# A helical minibinder against a Digenea glutaredoxin domain-containing protein

The starting design is a 65-residue minibinder with three helices, the first and third of which lie against a glutaredoxin domain-containing protein from Digenea.

Target sequence, possibly one domain of the full protein: MRTADFIEAKLKQRPVLLISKEGCPVCKAIEGILSNYKLNSKRPDNYEVLYIESRKDCGVIETYLWHKLIYRNRQVPHLFVDGSHVGGAKEIQLLHDSGNLGPILQNAGKKYVPLLKPALKGSCY

Starting design: QDEEELKEEQAEIFLELVEHILKKSGSKNAKRIAKEFEKRFKKNPKHFDEDEFYDFMDELLEEVQ

Folding the sequences together gives this model.
């Protein structure tokens, strides 16, 4: 299986996907932030952290993601929700601090919601 | 073997990236830089250096920005 196909399959399978490295302190901080949202409490396969540092295809994954992200950011971590890039460490931190990360994560895996759940942060649909 | 296939896939991704950049830019310098890259890749497709590819991409992106 080519690395690009593997990544695209992960993006399809996981409503929330974090690309991370075990030895990256910034990545661990972001994992800590995400843990507050209990993303696997309702569906155990909703959220995955994909660790790339020890993989043989680590460099290929990084190059593929850099291509996919239109040259913006090469560095882990990368958060994807429903196959779309939400951001890296800076963007994730900003969304968390502003209270905007929760609604994004709560709606992961819900492709059609004509009447949004009241759990959204004071917003209507 | 597997490492060779990984290097080939990575180089293909870089080439796709180069083509994408060139579609957005009409720069003659960017086209010259991309031609040199493709020539180098064709010469030694299984022995290319990842760091050299990233250095090339930095030069190319600087030219088109």
């Amino acid at each position: 299986m080519r690395t690009a196909d593997f990544i695209e399959a992960k993006l399809k399978q996981r409503p929330v996907l974090l690309i991370s490295k075990e030895g990256c302190p910034v990545c661990k901080a972001i994992e800590g932030i995400l843990s507050n949202y209990k993303l696997n409490s309702k569906r155990p396969d909703n959220y995955e952290v994909l660790y790339i540092e020890s993989r043989k295809d680590c460099g290929v994954i990084e190059t593929y993601l850099w291509h996919k992200l239109i040259y913006r950011n090469r560095q882990v971590p990368h958060l994807f929700v429903d196959g779309s890039h939400v951001g890296g460490a800076k963007e994730i931190q900003l969304l968390h601090d502003s209270g905007n990360l929760g609604p994004i994560l709560q709606n992961a895996g819900k492709k059609y919601v004509p009447l949004l759940k009241p759990a959204l942060k004071g917003s209507c649909y | 073997q597997d490492e060779e296939e990984l290097k080939e896939e990575q180089a293909e991704i870089f080439l796709e990236l180069v083509e994408h950049i060139l579609k957005k830019s009409g720069s003659k310098n960017a086209k010259r830089i991309a031609k040199e890259f493709e020539k180098r890749f064709k010469k030694n497709p299984k022995h290319f250096d990842e760091d050299e590819f990233y250095d090339f991409m930095d030069e190319l992106l600087e030219e088109v920005q």

Binder helix 1 runs along a target helix. At one end, binder L6, E9 and E12 meet the target's N-terminus and the region around its V60. In the middle, binder Q10, I13 and F14 surround target T63. Farther along, binder L17 and I21 join Y54, M57 and L61 of helix 3 around an aromatic patch formed by target W66 and Y71.

All structures and outcomes here come from computational prediction, and none from laboratory measurement. Each trial modifies the best design so far, called the reference, and is compared with it.

## The target helix and its aromatic patch

Trial 1 makes Q10A, which is predicted to bind far worse than the starting design. Binder Q10 lies against target V60 and T63 and hydrogen-bonds to T63 and the backbone of G59. An alanine side chain cannot make those bonds, which may be why the variant has no reliable placement on the target.

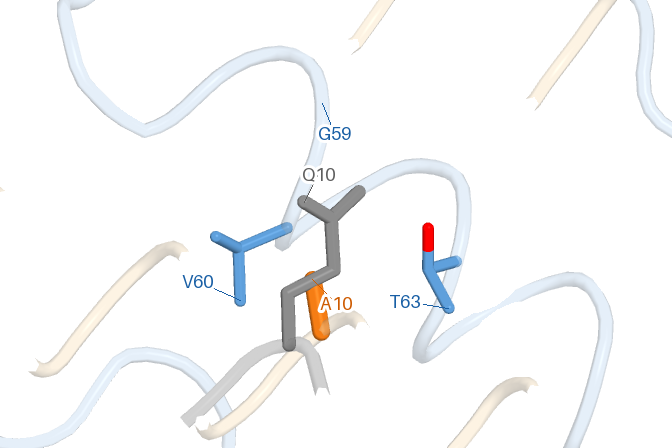
Q10A beside target G59, V60 and T63, with the old side chain in gray, the new one in orange and target residues in blue. Here and below, any dashes link polar atoms that lie close in one sampled model; some don't hold up in repeat predictions, and the text doesn't count them.

In trial 2, Q10A/L17M/H20N underperforms in silico. Binder A10 only grazes target V60 and T63. Binder M17 keeps leucine's contacts with target W66, H67 and Y71 and adds a hydrogen bond from its backbone to Y71, while N20 stays peripheral, like the histidine before it. The setback is smaller than with Q10A alone, so one or both of the other substitutions may partly compensate.

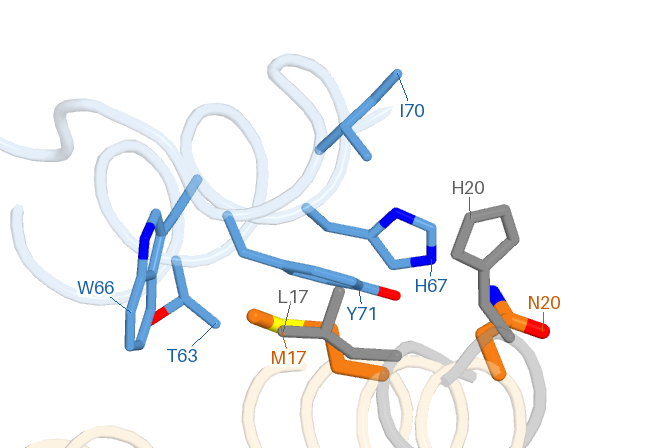
L17M and H20N near target W66, H67, I70 and Y71.

Trial 3, L17M/M57F, is predicted to bind better and becomes the reference. Binder M17 again keeps leucine's partners, while F57 extends the old contact with target W66 to Y71. Elsewhere, binder H20 now rests on target I70 and hydrogen-bonds to Y71, and binder D58 gains a salt bridge to target R74. A phenyl ring plausibly fills the aromatic patch better than methionine, though the credit belongs to the pair of substitutions.

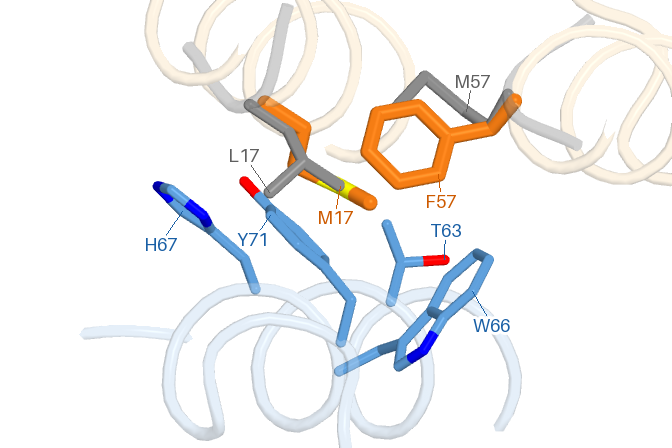
L17M and M57F with target T63, W66, H67 and Y71.

## The target's N-terminus and K56–D57 loop

Trial 4 introduces L6Y/L61W and is predicted to impair binding severely. In the reference, binder L6 sits against target K56, D57 and V60, and binder L61 against target W66 and Y71. The variant cannot be placed with confidence. Either ring may be too bulky for a site that held leucine.

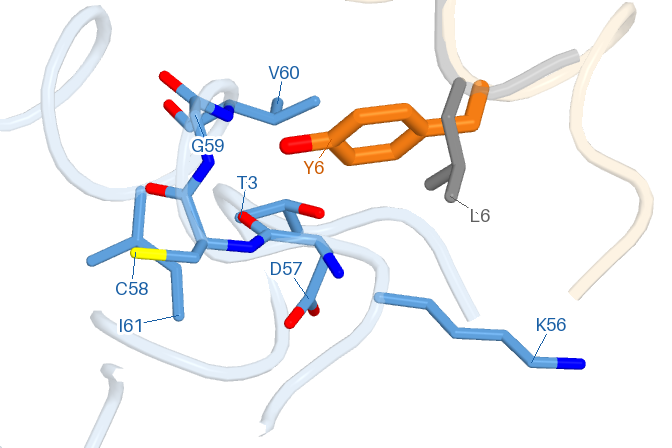
L6Y laid onto the earlier design's pose, near target K56, D57 and V60.

With L6I, trial 5 outperforms the reference in silico, and I6 is carried forward with M17 and F57. Isoleucine keeps the contacts with target K56 and D57 but gives up V60, while binder E9 gains a hydrogen bond to the backbone of target A4. Leucine and isoleucine are isomers, so shape is the likely cause: branching nearer the backbone may let this end of the helix settle differently.

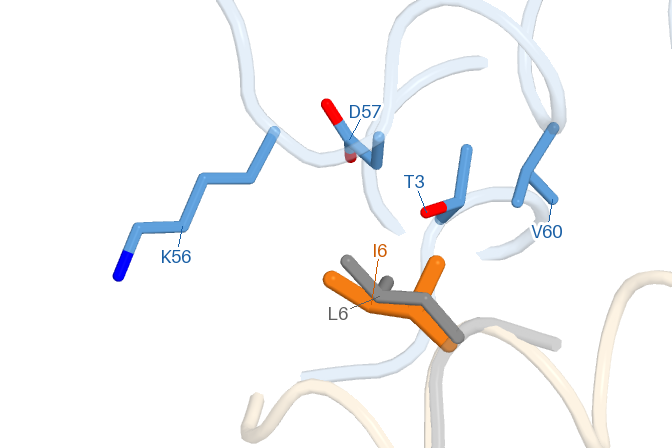
L6I among target T3, K56, D57 and V60.

Trial 6, Q1M, leaves predicted binding about the same and is not kept. Binder Q1 hydrogen-bonds to the backbone of target T3, whereas methionine leans against target R2. At the end of the chain, this appears to be an even trade.

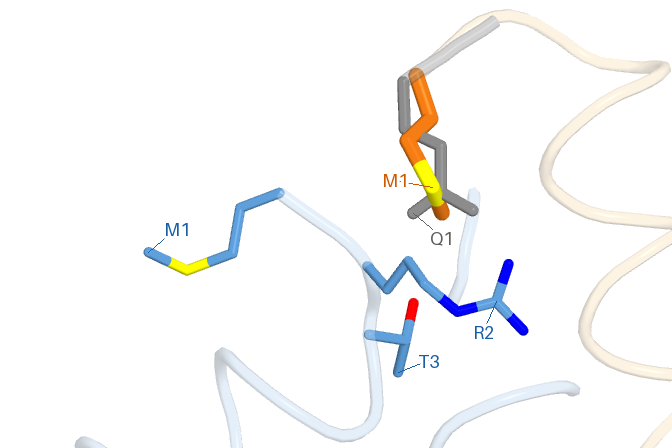
Q1M beside target M1, R2 and T3.

## Where binder helices 1 and 3 meet the target

In trial 7, I6L/E50D/Y54D is predicted to bind far worse. Binder L6 regains target V60 but undoes the gain from trial 5, and D50 loses glutamate's faint contact with the target. Binder D54 forms a salt bridge to target R74 in place of tyrosine's hydrogen bond to T63 and its packing against W66. Binder F14 and H20 lose contacts too. The missing tyrosine is a plausible contributor, and the new charge pair does not rescue the combination.

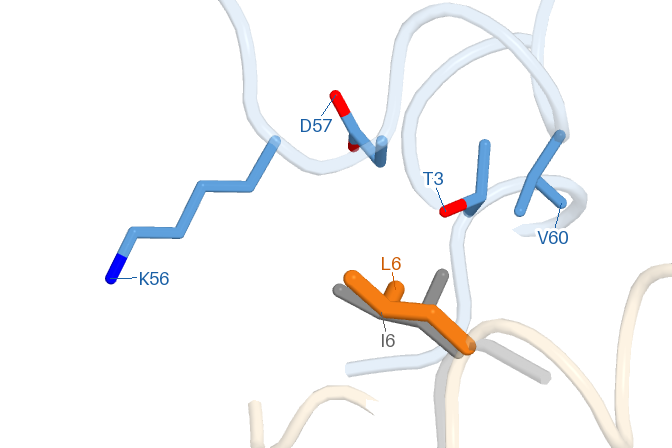
I6L with target T3, K56, D57 and V60.

Trial 8 combines M17V/H20I/Y54I and underperforms badly in silico. The original binder residues together cover target T63, W66, H67, I70 and Y71, and no dependable pose emerges without them. The replacements are all hydrophobic, but they are β-branched, have less reach and lack the hydrogen-bonding groups of histidine and tyrosine. Hydrophobicity alone seems insufficient for this surface.

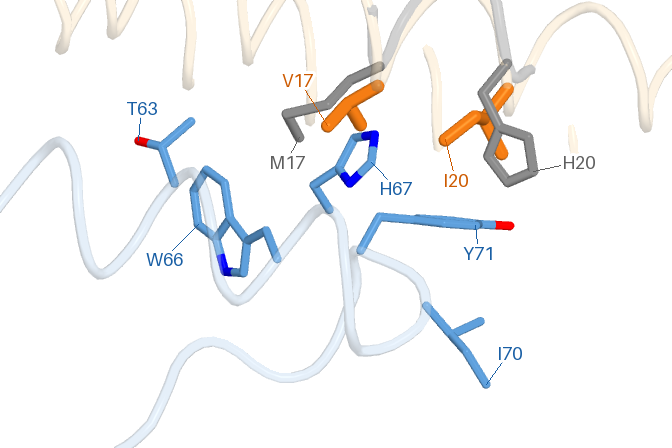
M17V and H20I near target W66, H67, I70 and Y71.

For trial 9, Q1M/Q10A, predicted binding is much worse. The new methionine touches target M1 and R2 instead of bonding to T3. Binder A10 loses glutamine's hydrogen bonds and only skims target V60, and binder I13 comes away from target H67. Since Q1M alone changes little and Q10A is very costly in the starting design, the alanine is the likelier cause.

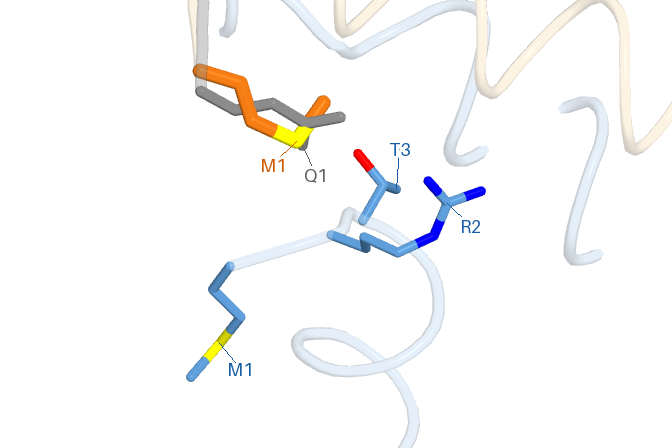
Q1M next to target M1, R2 and T3.

Trial 10, Q1Y/I6W/I21F, is predicted to impair binding greatly. Aromatic rings replace the binder residues that meet target T3, the K56–D57 loop and Y71, respectively, and the variant's placement becomes uncertain. As in trial 4, a large ring at binder position 6 may crowd the loop, although neither trial tests it alone.

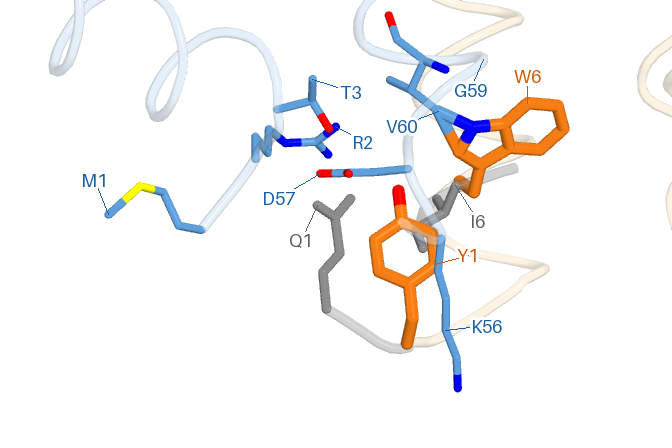
I6W and Q1Y with target M1, R2, T3, K56, D57 and V60.

In trial 11, F37Y/F57M is predicted to bind worse. Binder position 37 has no stable target contact with either side chain. Methionine at binder position 57 keeps target W66 but loses Y71, and binder H20 loses target I70, although binder M17 and Y54 gain contacts. This supports a role for the ring of F57, but an effect of Y37 on the binder's fold cannot be excluded.

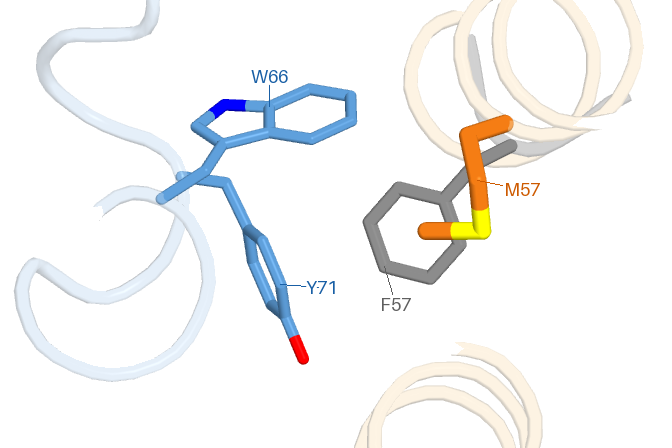
F57M beside target W66 and Y71.

## Along the face of binder helix 1

Trial 12 makes Q1T/I6E/H20F, which underperforms by a wide margin in silico. There is no trustworthy pose from which to read new contacts. Glutamate at binder position 6 could be repelled by target D57, which isoleucine touches, and phenylalanine cannot reproduce the hydrogen bond from binder H20 to target Y71. The replacement of binder Q1, which bonds to target T3, may also contribute.

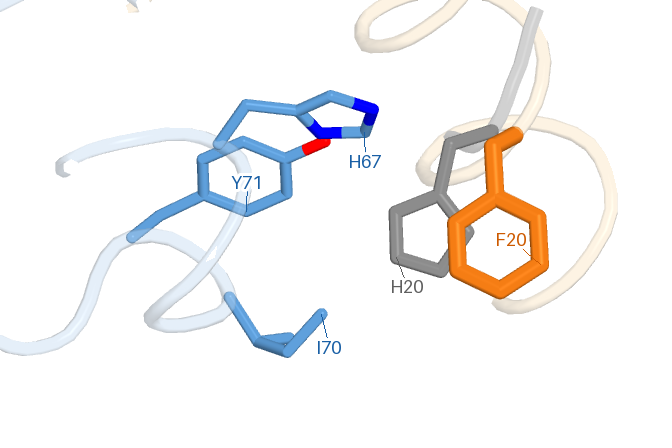
H20F overlaid on the earlier design's pose, with target H67, I70 and Y71.

With I13K/M17F/H20V, trial 13 is predicted to bind far worse. Binder I13 normally nestles against target T63, Y64 and H67, where a lysine's charge could be costly to bury. Binder F17 is stiffer and bulkier than the methionine facing the aromatic patch, and V20 lacks histidine's hydrogen-bonding ring. These remain possibilities, since the variant finds no convincing placement.

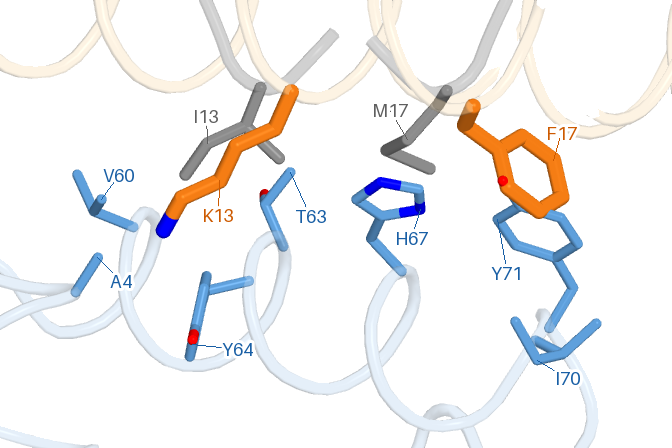
I13K and M17F laid onto the earlier design's pose, near target T63, Y64, H67 and Y71.

Trial 14, E16N, makes no appreciable difference in silico, so the reference stands. Both side chains merely brush target H67, which suggests that the negative charge at this edge position matters little.

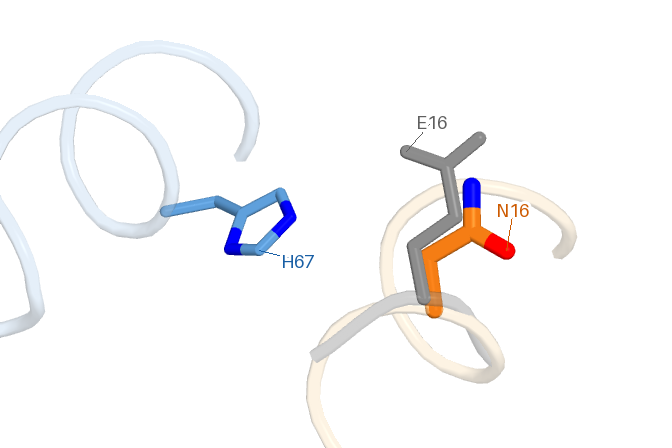
E16N beside target H67.

## Binder helix 3 and the supporting scaffold

In trial 15, E50L is predicted to bind about as well as the reference and is not adopted. Leucine, like glutamate, hardly reaches target G59 and T63. Binder Q1, Q10 and M17 pick up contacts while binder I13 loses target H67, a rearrangement with no evident net benefit.

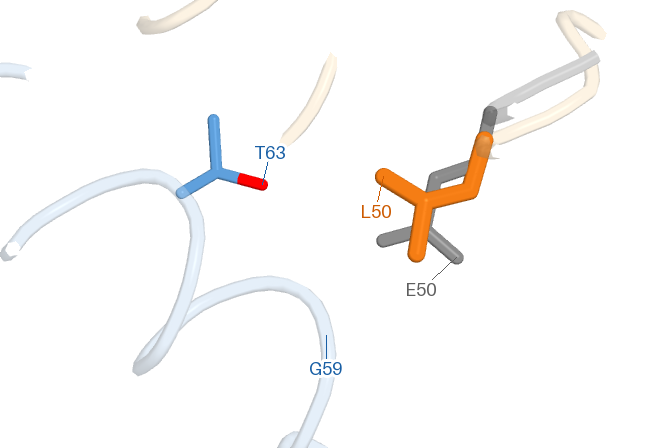
E50L near target G59 and T63.

Trial 16 introduces I21E/F57I and is predicted to impair binding sharply. Binder E21 loses isoleucine's contact with target Y71, and binder I57 reaches only target W66. Binder H20 also lets go of target I70 and Y71. New contacts from binder Y54 and L61 do not compensate, so uncovering the ring of target Y71 is a likely explanation.

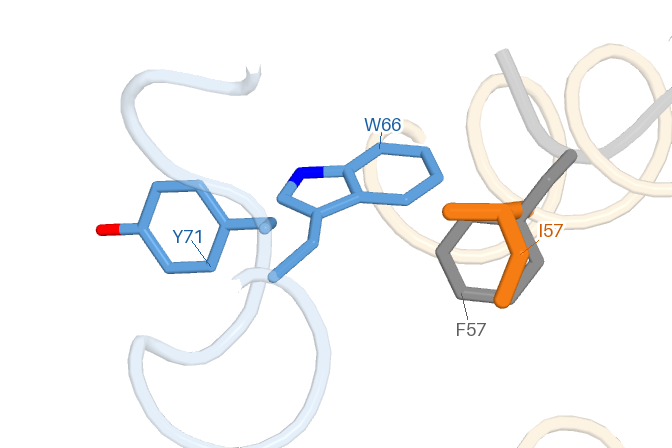
F57I with target W66 and Y71.

Trial 17, N29K/F41L/H47T, is predicted to improve binding, and all three substitutions enter the reference. Binder positions 29 and 41 lie in helix 2 and position 47 in a loop, and none has a stable target contact before or after. Elsewhere, binder Y54 gains contact with target R74, and binder L61 with target W66. The scaffold may present helix 3 differently, but the contacts do not show how or single out a substitution.

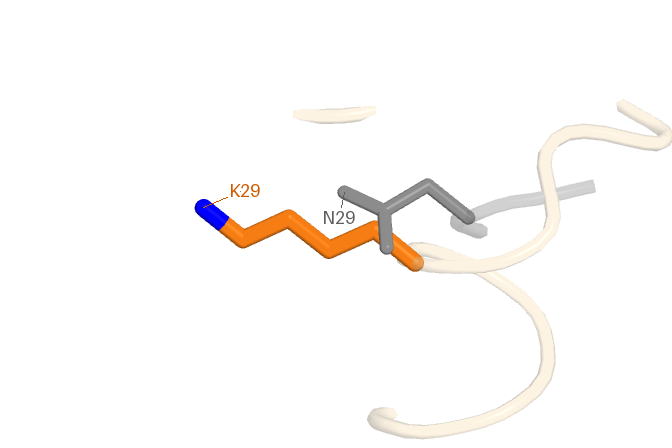
N29K in the binder, with no target residue close enough to be drawn.

## Polar contacts near the binder's N-terminus

In trial 18, Q1M/E50L underperforms heavily in silico. The methionine rests on target R2, which glutamine only brushes in this reference, and binder position 50 stays marginal. Binder Q10 trades its hydrogen bond to the backbone of target G59 for one to V60 and loses its packing against T63, while binder I13 loses target H67. Each substitution is neutral alone in the previous reference, so either their combination or the changed scaffold may disturb the middle of the interface.

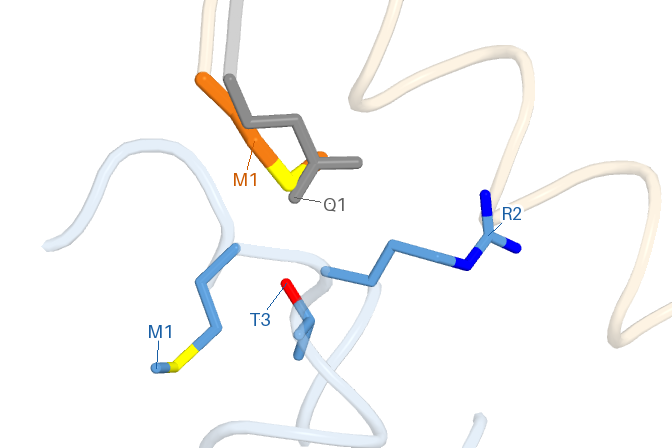
Q1M shown with target M1, R2 and T3.

Trial 19 makes E9S, which is predicted to bind far worse. Binder E9 lies against target R2, T3 and V60, forms a salt bridge with R2 and hydrogen-bonds to the backbone of T3 and A4. A carboxylate suits the start of a helix, where backbone NH groups lack partners. Serine is uncharged and probably too short for that role: it keeps only a glancing contact with target V60, and binder I13 slips from target H67.

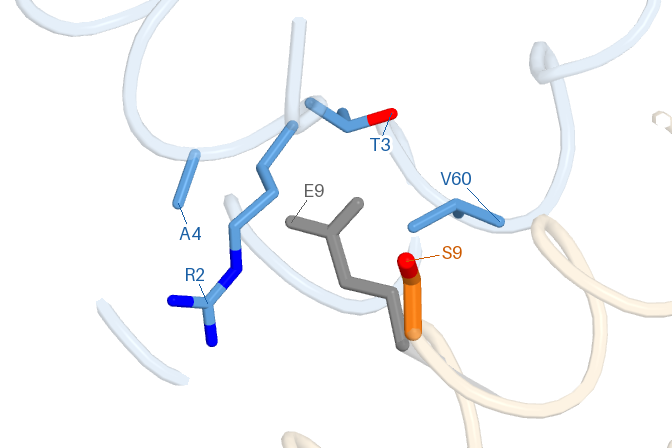
E9S among target R2, T3, A4 and V60.

## The interface as a whole

The best design is the one from trial 17, carrying L6I/L17M/N29K/F41L/H47T/M57F. It is predicted to bind far better than the starting design, and its interface is modelled with confidence.

Final design: QDEEEIKEEQAEIFLEMVEHILKKSGSKKAKRIAKEFEKRLKKNPKTFDEDEFYDFFDELLEEVQ

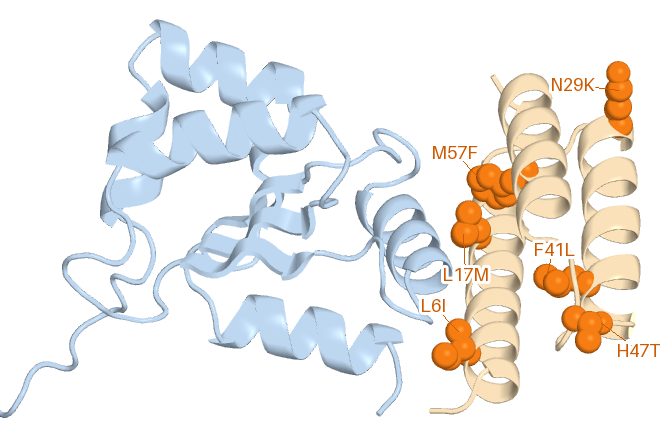
The final complex, with the target in pale blue, the binder in pale orange and side chains that differ from the start as orange spheres.

The predictions favor a binder with long polar side chains at positions 9 and 10: glutamate to meet target R2 and the T3–A4 backbone, and glutamine to bond with target G59 and T63. Beside the target's K56–D57 loop, they prefer isoleucine to leucine at binder position 6. These preferences are the best supported, because each rests on a single substitution.

Evidence from combined substitutions favors hydrophobic I13 against the target helix, and close coverage of target W66 and Y71. The binder supplies that coverage through flexible M17, aliphatic I21 and L61, aromatic F57, and the hydrogen-bonding rings of H20 and Y54. Binder positions 1, 16 and 50 each tolerate the single substitution tried, while positions away from the interface can still affect predicted binding.

The predictions argue against shortening binder E9 or Q10. Less directly, they disfavor large rings or a negative charge at binder position 6, charged residues at 13, 21 or 54, and removal of the rings at 20, 54 or 57. They also caution against assuming that separately neutral substitutions stay neutral when combined in a changed scaffold.